# Designing a helical minibinder against a bacterial DUF4164 protein

The target, a bacterial DUF4164 family protein or a domain of one: MSNPEGNGEGPEQTAFVELEKIVEAALRHLAEVTLRAEMAEDRNAEFETLIKRFAGDEGDAGQVLHRLAQLEEDNEEMRSRLEAGQVSVNKLIAKIRFVEEGQ

The starting binder, 66 residues long: PPPPPNSPAARRRRAVIRALVEMIGLAEVLIDIFTAVGDDEGRRLIRLLRRMKRNLRRTLREYRAM

Predicted starting complex, target first:
């Protein structure tokens, strides 16, 4: 069964269409994960502030604050990697579109 | 028989080969990112990206053989 709207379906056009669909879904998920990381950082900063104000930095509060600092560092590293990855992806998409337009 | 080296068809073939190589690289970057994320949706996307990468490699092989 043929698709009458599918004229000009060369192998490179098929590859580009598949790439666009998967990349679009991947970019949506990347943005979602980046936002979750940002929200987690905000919540952790809020908890850190409350713990310091209410309980101080000594004893069990100090241990909790240390754990929160570790989580913040890990989450910041993940967020930085996600942002760098998005920049790399956007550059590659632009390069692919430029090759297509430039013949 | 292959087109002349500087024909419009030969230039187009080389441009398509270059684009396919870049698409494969894009898929590899995305796989690395979602491997690091480690969630279920990321794993699903990795499977799709690996399938796409195989298809791109097949298409690239066809263009190089032209």
């Amino acid at each position: 069964m043929s698709n009458p709207e599918g004229n000009g379906e060369g192998p490179e056009q098929t590859a580009f269409v598949e790439l666009e669909k998967i990349v679009e879904a991947a970019l949506r998920h990347l943005a979602e994960v980046t936002l979750r990381a940002e929200m987690a950082e905000d919540r952790n900063a809020e908890f850190e502030t409350l713990i310091k104000r209410f309980a101080g930095d000594e004893g069990d509060a100090g241990q909790v604050l240390h754990r929160l600092a570790q989580l913040e560092e890990d989450n910041e590293e993940m967020r930085s990697r996600l942002e760098a990855g998005q920049v790399s992806v956007n550059k590659l998409i632009a390069k692919i579109r430029f090759v297509e337009e430039g013949q | 028989p292959p087109p002349p080296p500087n024909s419009p068809a030969a230039r187009r073939r080389r441009a398509v080969i270059r684009a396919l190589v870049e698409m494969i690289g894009l898929a590899e970057v995305l796989i690395d990112i979602f491997t690091a994320v480690g969630d279920d949706e990321g794993r699903r996307l990795i499977r799709l990206l690996r399938r796409m990468k195989r298809n791109l490699r097949r298409t690239l092989r066809e263009y190089r053989a032209m």

The site spans two helical stretches of the target. One offers hydrophobic residues such as L19, I22, A26 and L30, followed by H29's neighbor V33 and the charged R36. The other includes V89, L92, K95 and V99. The binder's helix 1 touches both stretches, while its connecting loop and helix 2 lie along the first.

Nothing here has been tested at the bench: all structures and effects on binding are model predictions. Each design is made from, and compared with, the best so far, called the parent. From here on, target residues are marked as such, and unmarked residues belong to the binder.

## Helix 1 and the start of helix 2

Design 1 combines E22H, L26K and I33V, and is strongly disfavored by the calculation. In the parent, E22 forms a salt bridge with target K95, L26 packs against target L19, V23, V89 and L92, and I33 rests on target G85. The variant has no reliable pose. Removing an acid and adding a lysine near target K95 could be electrostatically costly, but no edit is tested alone here.

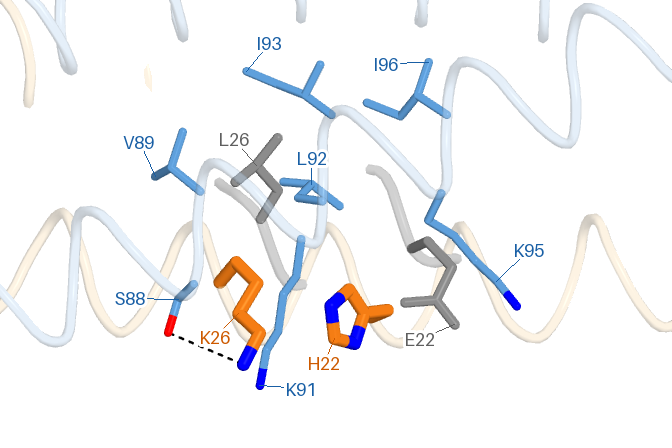
L26K and E22H near target K91, L92 and K95, with old side chains in gray, new ones in orange and target residues in blue. Only one of the repeated predictions is pictured each time, with dashes for its possible hydrogen bonds; only those that persist from model to model count as bonds in the text.

Design 2 makes F34W, E41D and G42P, and the calculation disfavors it by a wide margin. The parent's F34 lies against target A26, H29 and L30. E41 also packs on that histidine, and G42 grazes it. The model cannot place the variant with confidence. Tryptophan may crowd the patch, and proline may distort helix 2.

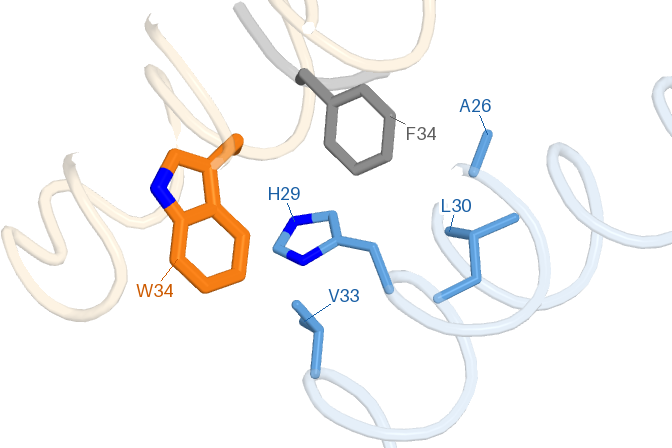
F34W beside target A26, H29, L30 and V33.

## The outer part of helix 2

With N55D, design 3 is neither favored nor disfavored. N55 only brushes target E18, and the aspartate makes no lasting contact. Elsewhere, E22 stops packing on target K95. Position 55 seems too peripheral for the added charge to matter much, and the parent stays.

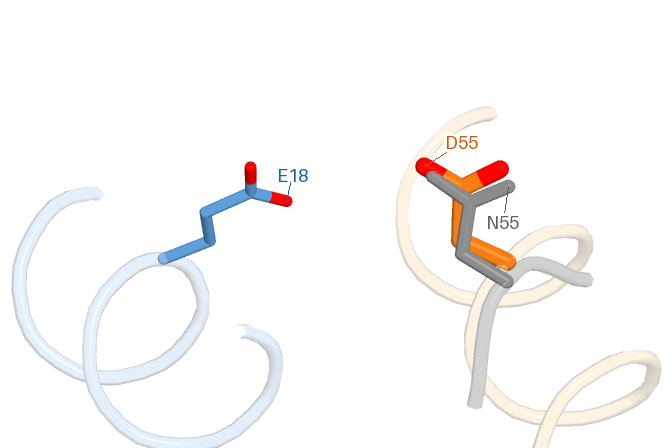
N55D near target E18.

## Along helix 1 and around the turn

Design 4 carries L26D alone and is strongly favored by the calculation. The leucine sat among hydrophobic target residues. The aspartate keeps contact with target L92 and forms a salt bridge with target K95, and the binder shifts its pose. R12 now hydrogen-bonds to the backbone of target F98, and A15 and V16 pack on that residue. V16 leaves target E12, and M23 leaves target F16 and L19.

Trading a well-packed leucine for an acid is usually risky. Here the lysine supplies a charged partner, and the shift brings new contacts farther along the helix, which together probably explain the gain. This design becomes the parent.

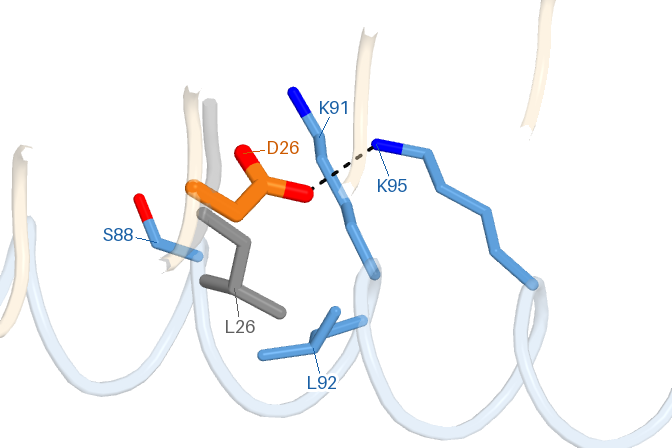
L26D with target S88, K91, L92 and K95, the two binders superimposed.

Design 5 brings together R12M, E22Y and G42Q, which the calculation heavily disfavors. No dependable pose emerges. Methionine cannot make a side-chain hydrogen bond like that of R12 to the target F98 backbone, and tyrosine lacks the charge that pairs E22 with target K95. Either loss could matter, as could added bulk at position 42.

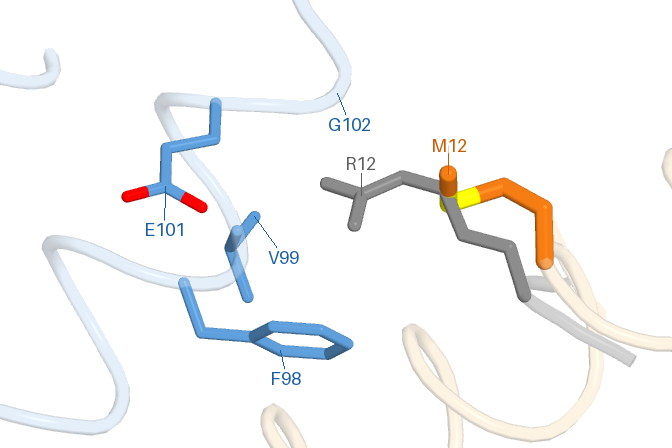
R12M overlaid near target F98, V99, E101 and G102.

G42S, in design 6, leaves the prediction about level. Where glycine scarcely reached target H29, serine hydrogen-bonds to it, and D26 picks up contact with target S88. An exposed hydrogen bond competes with water, which may be why it adds so little. The edit is not kept.

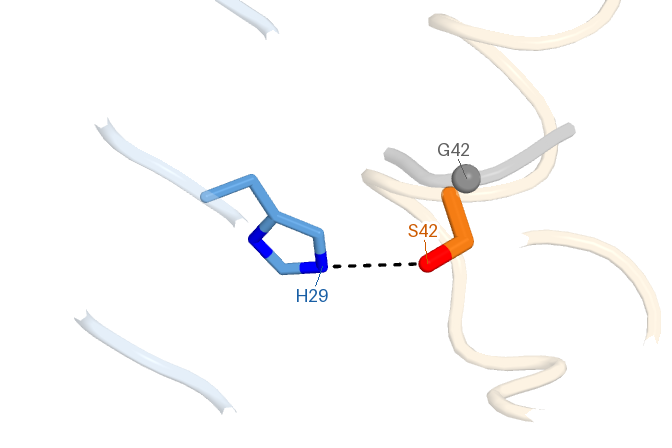
G42S next to target H29.

Design 7 introduces M23W, F34W and M52R. The calculation strongly disfavors the set. In the parent, M23 packs on target L92, K95 and I96, F34 on target A26, H29 and L30, and M52 on target L19, V23 and L92. The variant's placement is uncertain, plausibly because these largely hydrophobic patches must now take bulky rings and a charge.

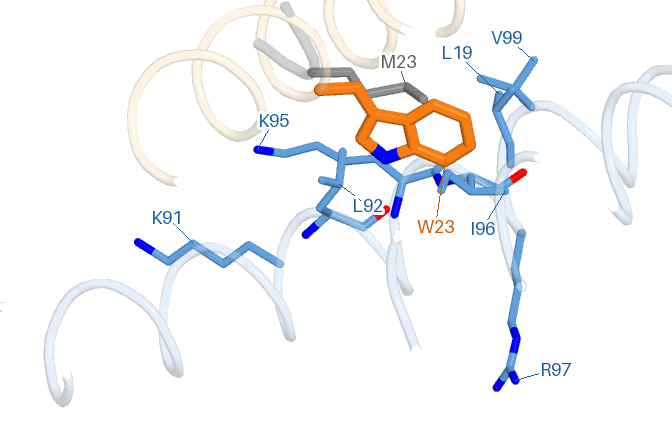
M23W overlaid among target L19, L92, K95, I96 and V99.

## The C-terminal end of the target

Design 8, R12A, is disfavored by the calculation. Arginine hydrogen-bonds to the backbone of target F98 and packs on target F98 and G102, whereas alanine holds no steady contact. V16 also loses target V99, and M52 loses target V23. Carbonyls at the end of a helix are good partners for arginine, so R12 may help hold this end of the binder in place.

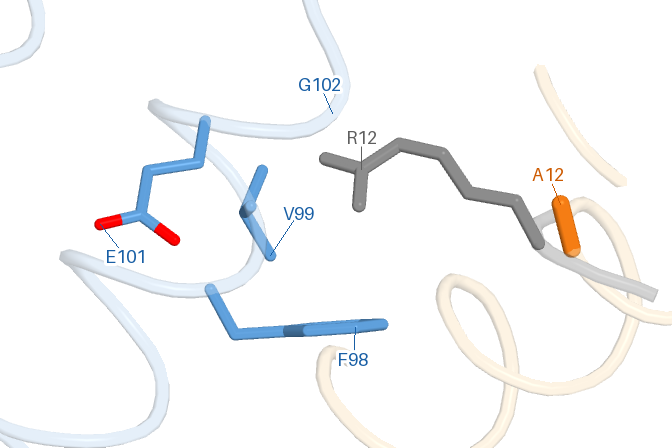
R12A near target F98, V99, E101 and G102.

Design 9 tries R12I, and the calculation disfavors this too. Isoleucine replaces none of the arginine's contacts, while I33 loses target R81 and M52 again loses target V23. Hydrophobic bulk seems no substitute for reach and a hydrogen-bond donor.

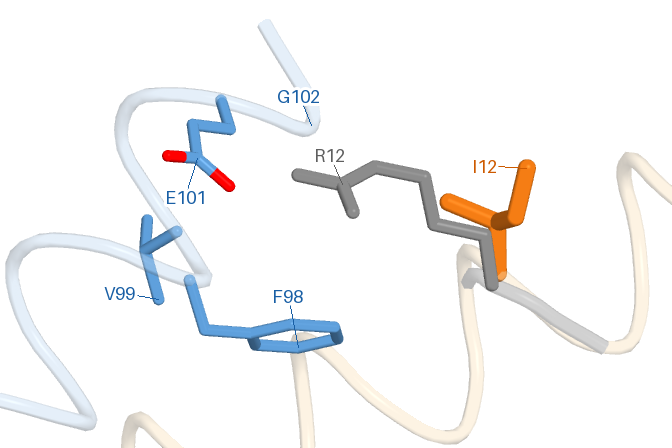
R12I near target F98, V99, E101 and G102.

## The core and the connecting loop

Design 10 combines P1M, I33V and M52A, and is favored by the calculation. Position 1 makes no stable target contact before or after. V33 keeps the isoleucine's contact with target R81 and adds target L82. A52 gives up the methionine's packing on target L19, V23 and L92, and only skims target L19 and I22. Elsewhere, M23 regains target F16, D26 packs on target S88 and K91, and V16 loses target V99.

Smaller side chains may let the helices settle more comfortably, though no single edit can be credited. All three are carried forward in the new parent, where D26 has salt bridges to both target K91 and K95.

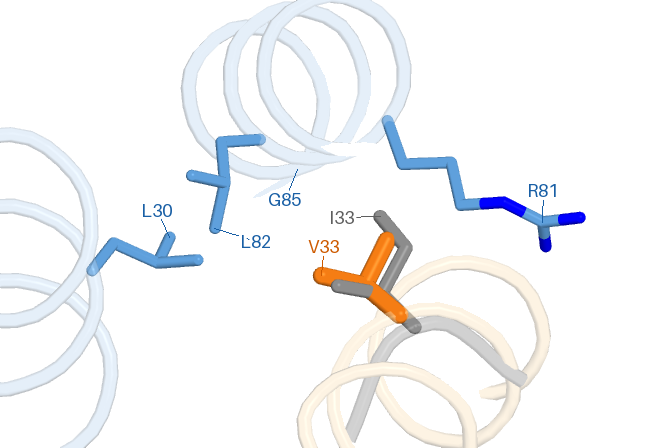
I33V with target L30, R81, L82 and G85.

For design 11, L45V, the calculation shows no clear preference. Leucine covers target A25, A26 and H29, while the shorter valine reaches only target A26. V37 gains target M78, L56 loses target L19, and E62 moves away from the like-charged target E12. These changes may offset one another, and L45 stays.

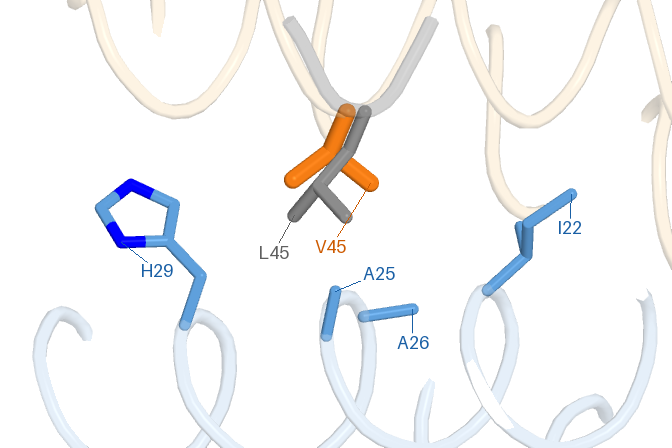
L45V facing target I22, A25, A26 and H29.

Design 12 makes V29Q, D39Q and E41L, and is sharply disfavored. The parent's V29 packs on target S88 and E41 on target H29, while D39 hydrogen-bonds to target H29 and forms a salt bridge with target R36. The variant yields no trustworthy pose. Losing acids beside this histidine and arginine is one possible cause, and a longer side chain at position 29 is another.

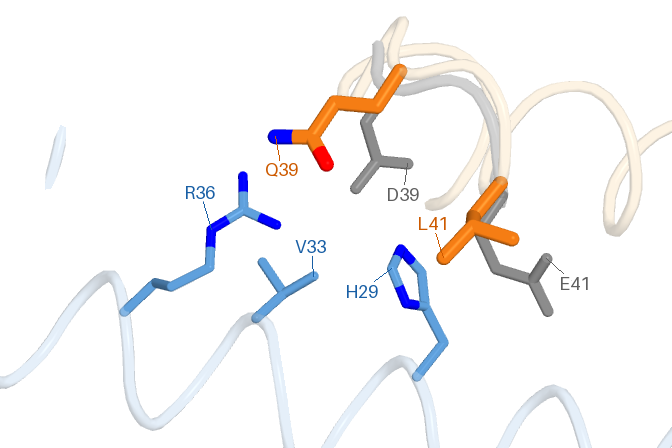
E41L and D39Q overlaid near target H29, V33 and R36.

V33M, R51F and T59I together leave design 13 roughly even with the parent. M33 adds target L30 to the valine's contacts, and I59 packs on target E12 and F16, where threonine hardly touched the target. V29 and Y63 also gain contacts, and E62 no longer sits near target E12. However, F51 forfeits the salt bridge to target E18, and F34 loses target L30. Gains and losses appear to cancel, so none of these edits is kept.

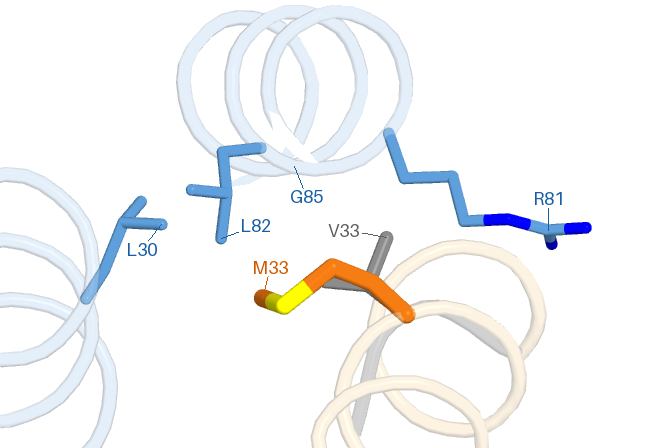
V33M with target L30, R81, L82 and G85.

## The length of helix 1

Design 14, with R12K, A36V and E41K, is disfavored by the calculation. In this parent R12 hydrogen-bonds to the backbone of target V99, and the lysine bonds to that of target G102 instead. V36 adds target M78 to its contact with target R81. K41 stays on target H29 and gains a salt bridge with target E32, while M23 loses target F16. The contacts do not clearly explain the decline, although lysine may be an imperfect stand-in for arginine.

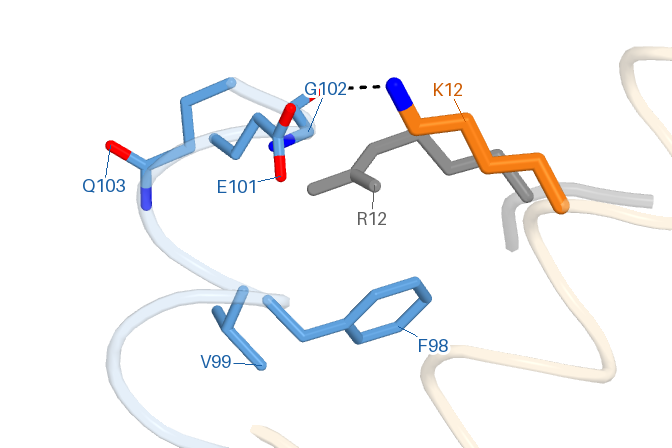
R12K near target F98, V99, G102 and Q103.

Design 15 makes the single edit D26F, which the calculation strongly disfavors. Phenylalanine packs on target V23 and L92 but gives up the salt bridges to target K91 and K95. R12 leaves target V99 and G102 to pair with target E12, and A15 loses target F98. V16 returns to target E12 and M23 to target L19, as in the starting design. A hydrophobic residue at position 26 seems to draw helix 1 back toward its original placement.

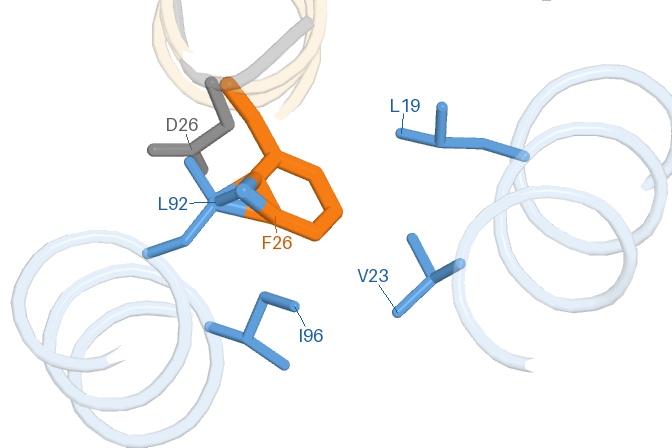
D26F with target L19, V23, L92 and I96, the two binders superimposed.

V29W leaves design 16 heavily disfavored. Valine rests on target S88, whereas tryptophan lies over target G85. D26 loses its packing on target S88 and K91, and L30 loses target G85. The helices probably pass too close here for a large ring, which would then pry neighboring residues off the target.

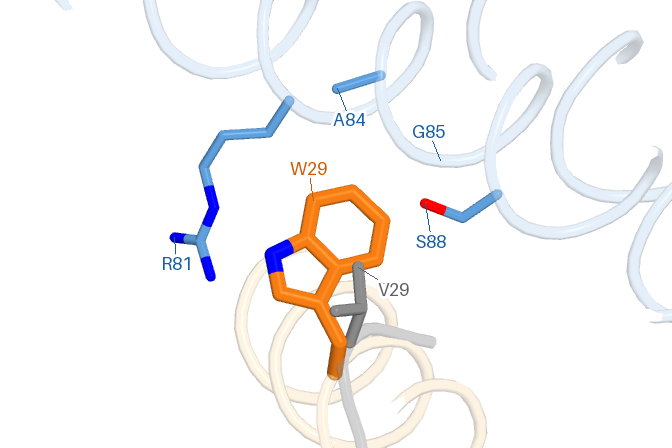
V29W near target R81, A84, G85 and S88.

Design 17 combines R12V, V37H and D39H, and the calculation disfavors it by a large margin. The edits replace the arginine that binds the target V99 backbone, the valine that packs on target V33, and the aspartate that engages target H29 and R36. No convincing pose remains. Both ends of helix 1 may be loosened at once, but the effects cannot be separated.

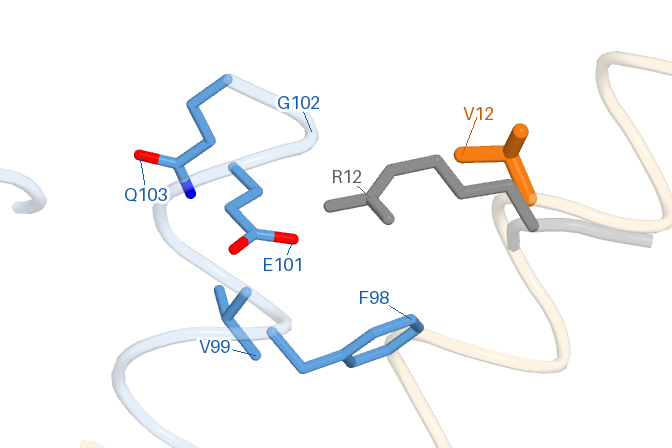
R12V overlaid near target F98, V99, G102 and Q103.

## The whole interface

The best overall is design 10, which carries P1M, L26D, I33V and M52A. It is strongly favored over the start, and its interface is predicted with confidence.

Its sequence is: MPPPPNSPAARRRRAVIRALVEMIGDAEVLIDVFTAVGDDEGRRLIRLLRRAKRNLRRTLREYRAM

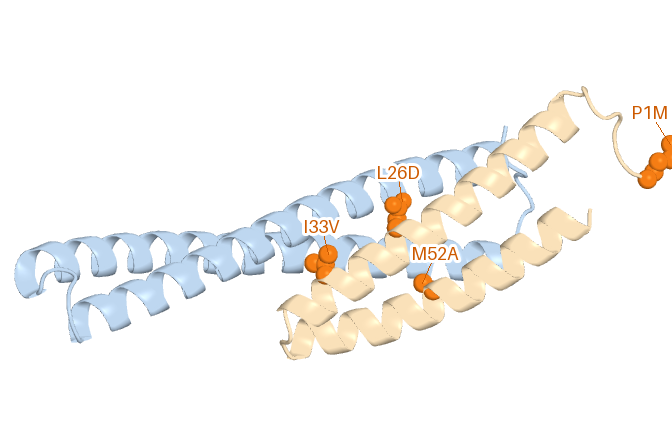
The final complex, with the target in pale blue, the binder in pale orange and side chains that differ from the start as orange spheres.

## What this target wants

The predictions most clearly favor aspartate at position 26, facing target K91 and K95, over leucine or phenylalanine. They also favor arginine at position 12, reaching the backbone near the target's C-terminus, and a compact residue such as valine at position 29, against target S88. Each preference rests on single edits.

The favored model has a hydrophobic seam: A15, V16 and A19 on target F98, M23 on target F16, L92 and I96, L30 on target V89, F34 on target A26 and L30, and L48 and L49 on target I22. Beside it, E22 pairs with target K95 and D39 with target H29 and R36. These acids, M23 and F34 look worth keeping, though they were changed only alongside other residues. Valine at 33 and alanine at 52 are likewise supported only as part of a group, while G42S, L45V and N55D make little predicted difference.

For predicted binding, avoid large aromatics at positions 26 and 29 and short nonpolar residues at 12. Be wary of tryptophan at 23 or 34, and of removing the acids that face the target's basic residues.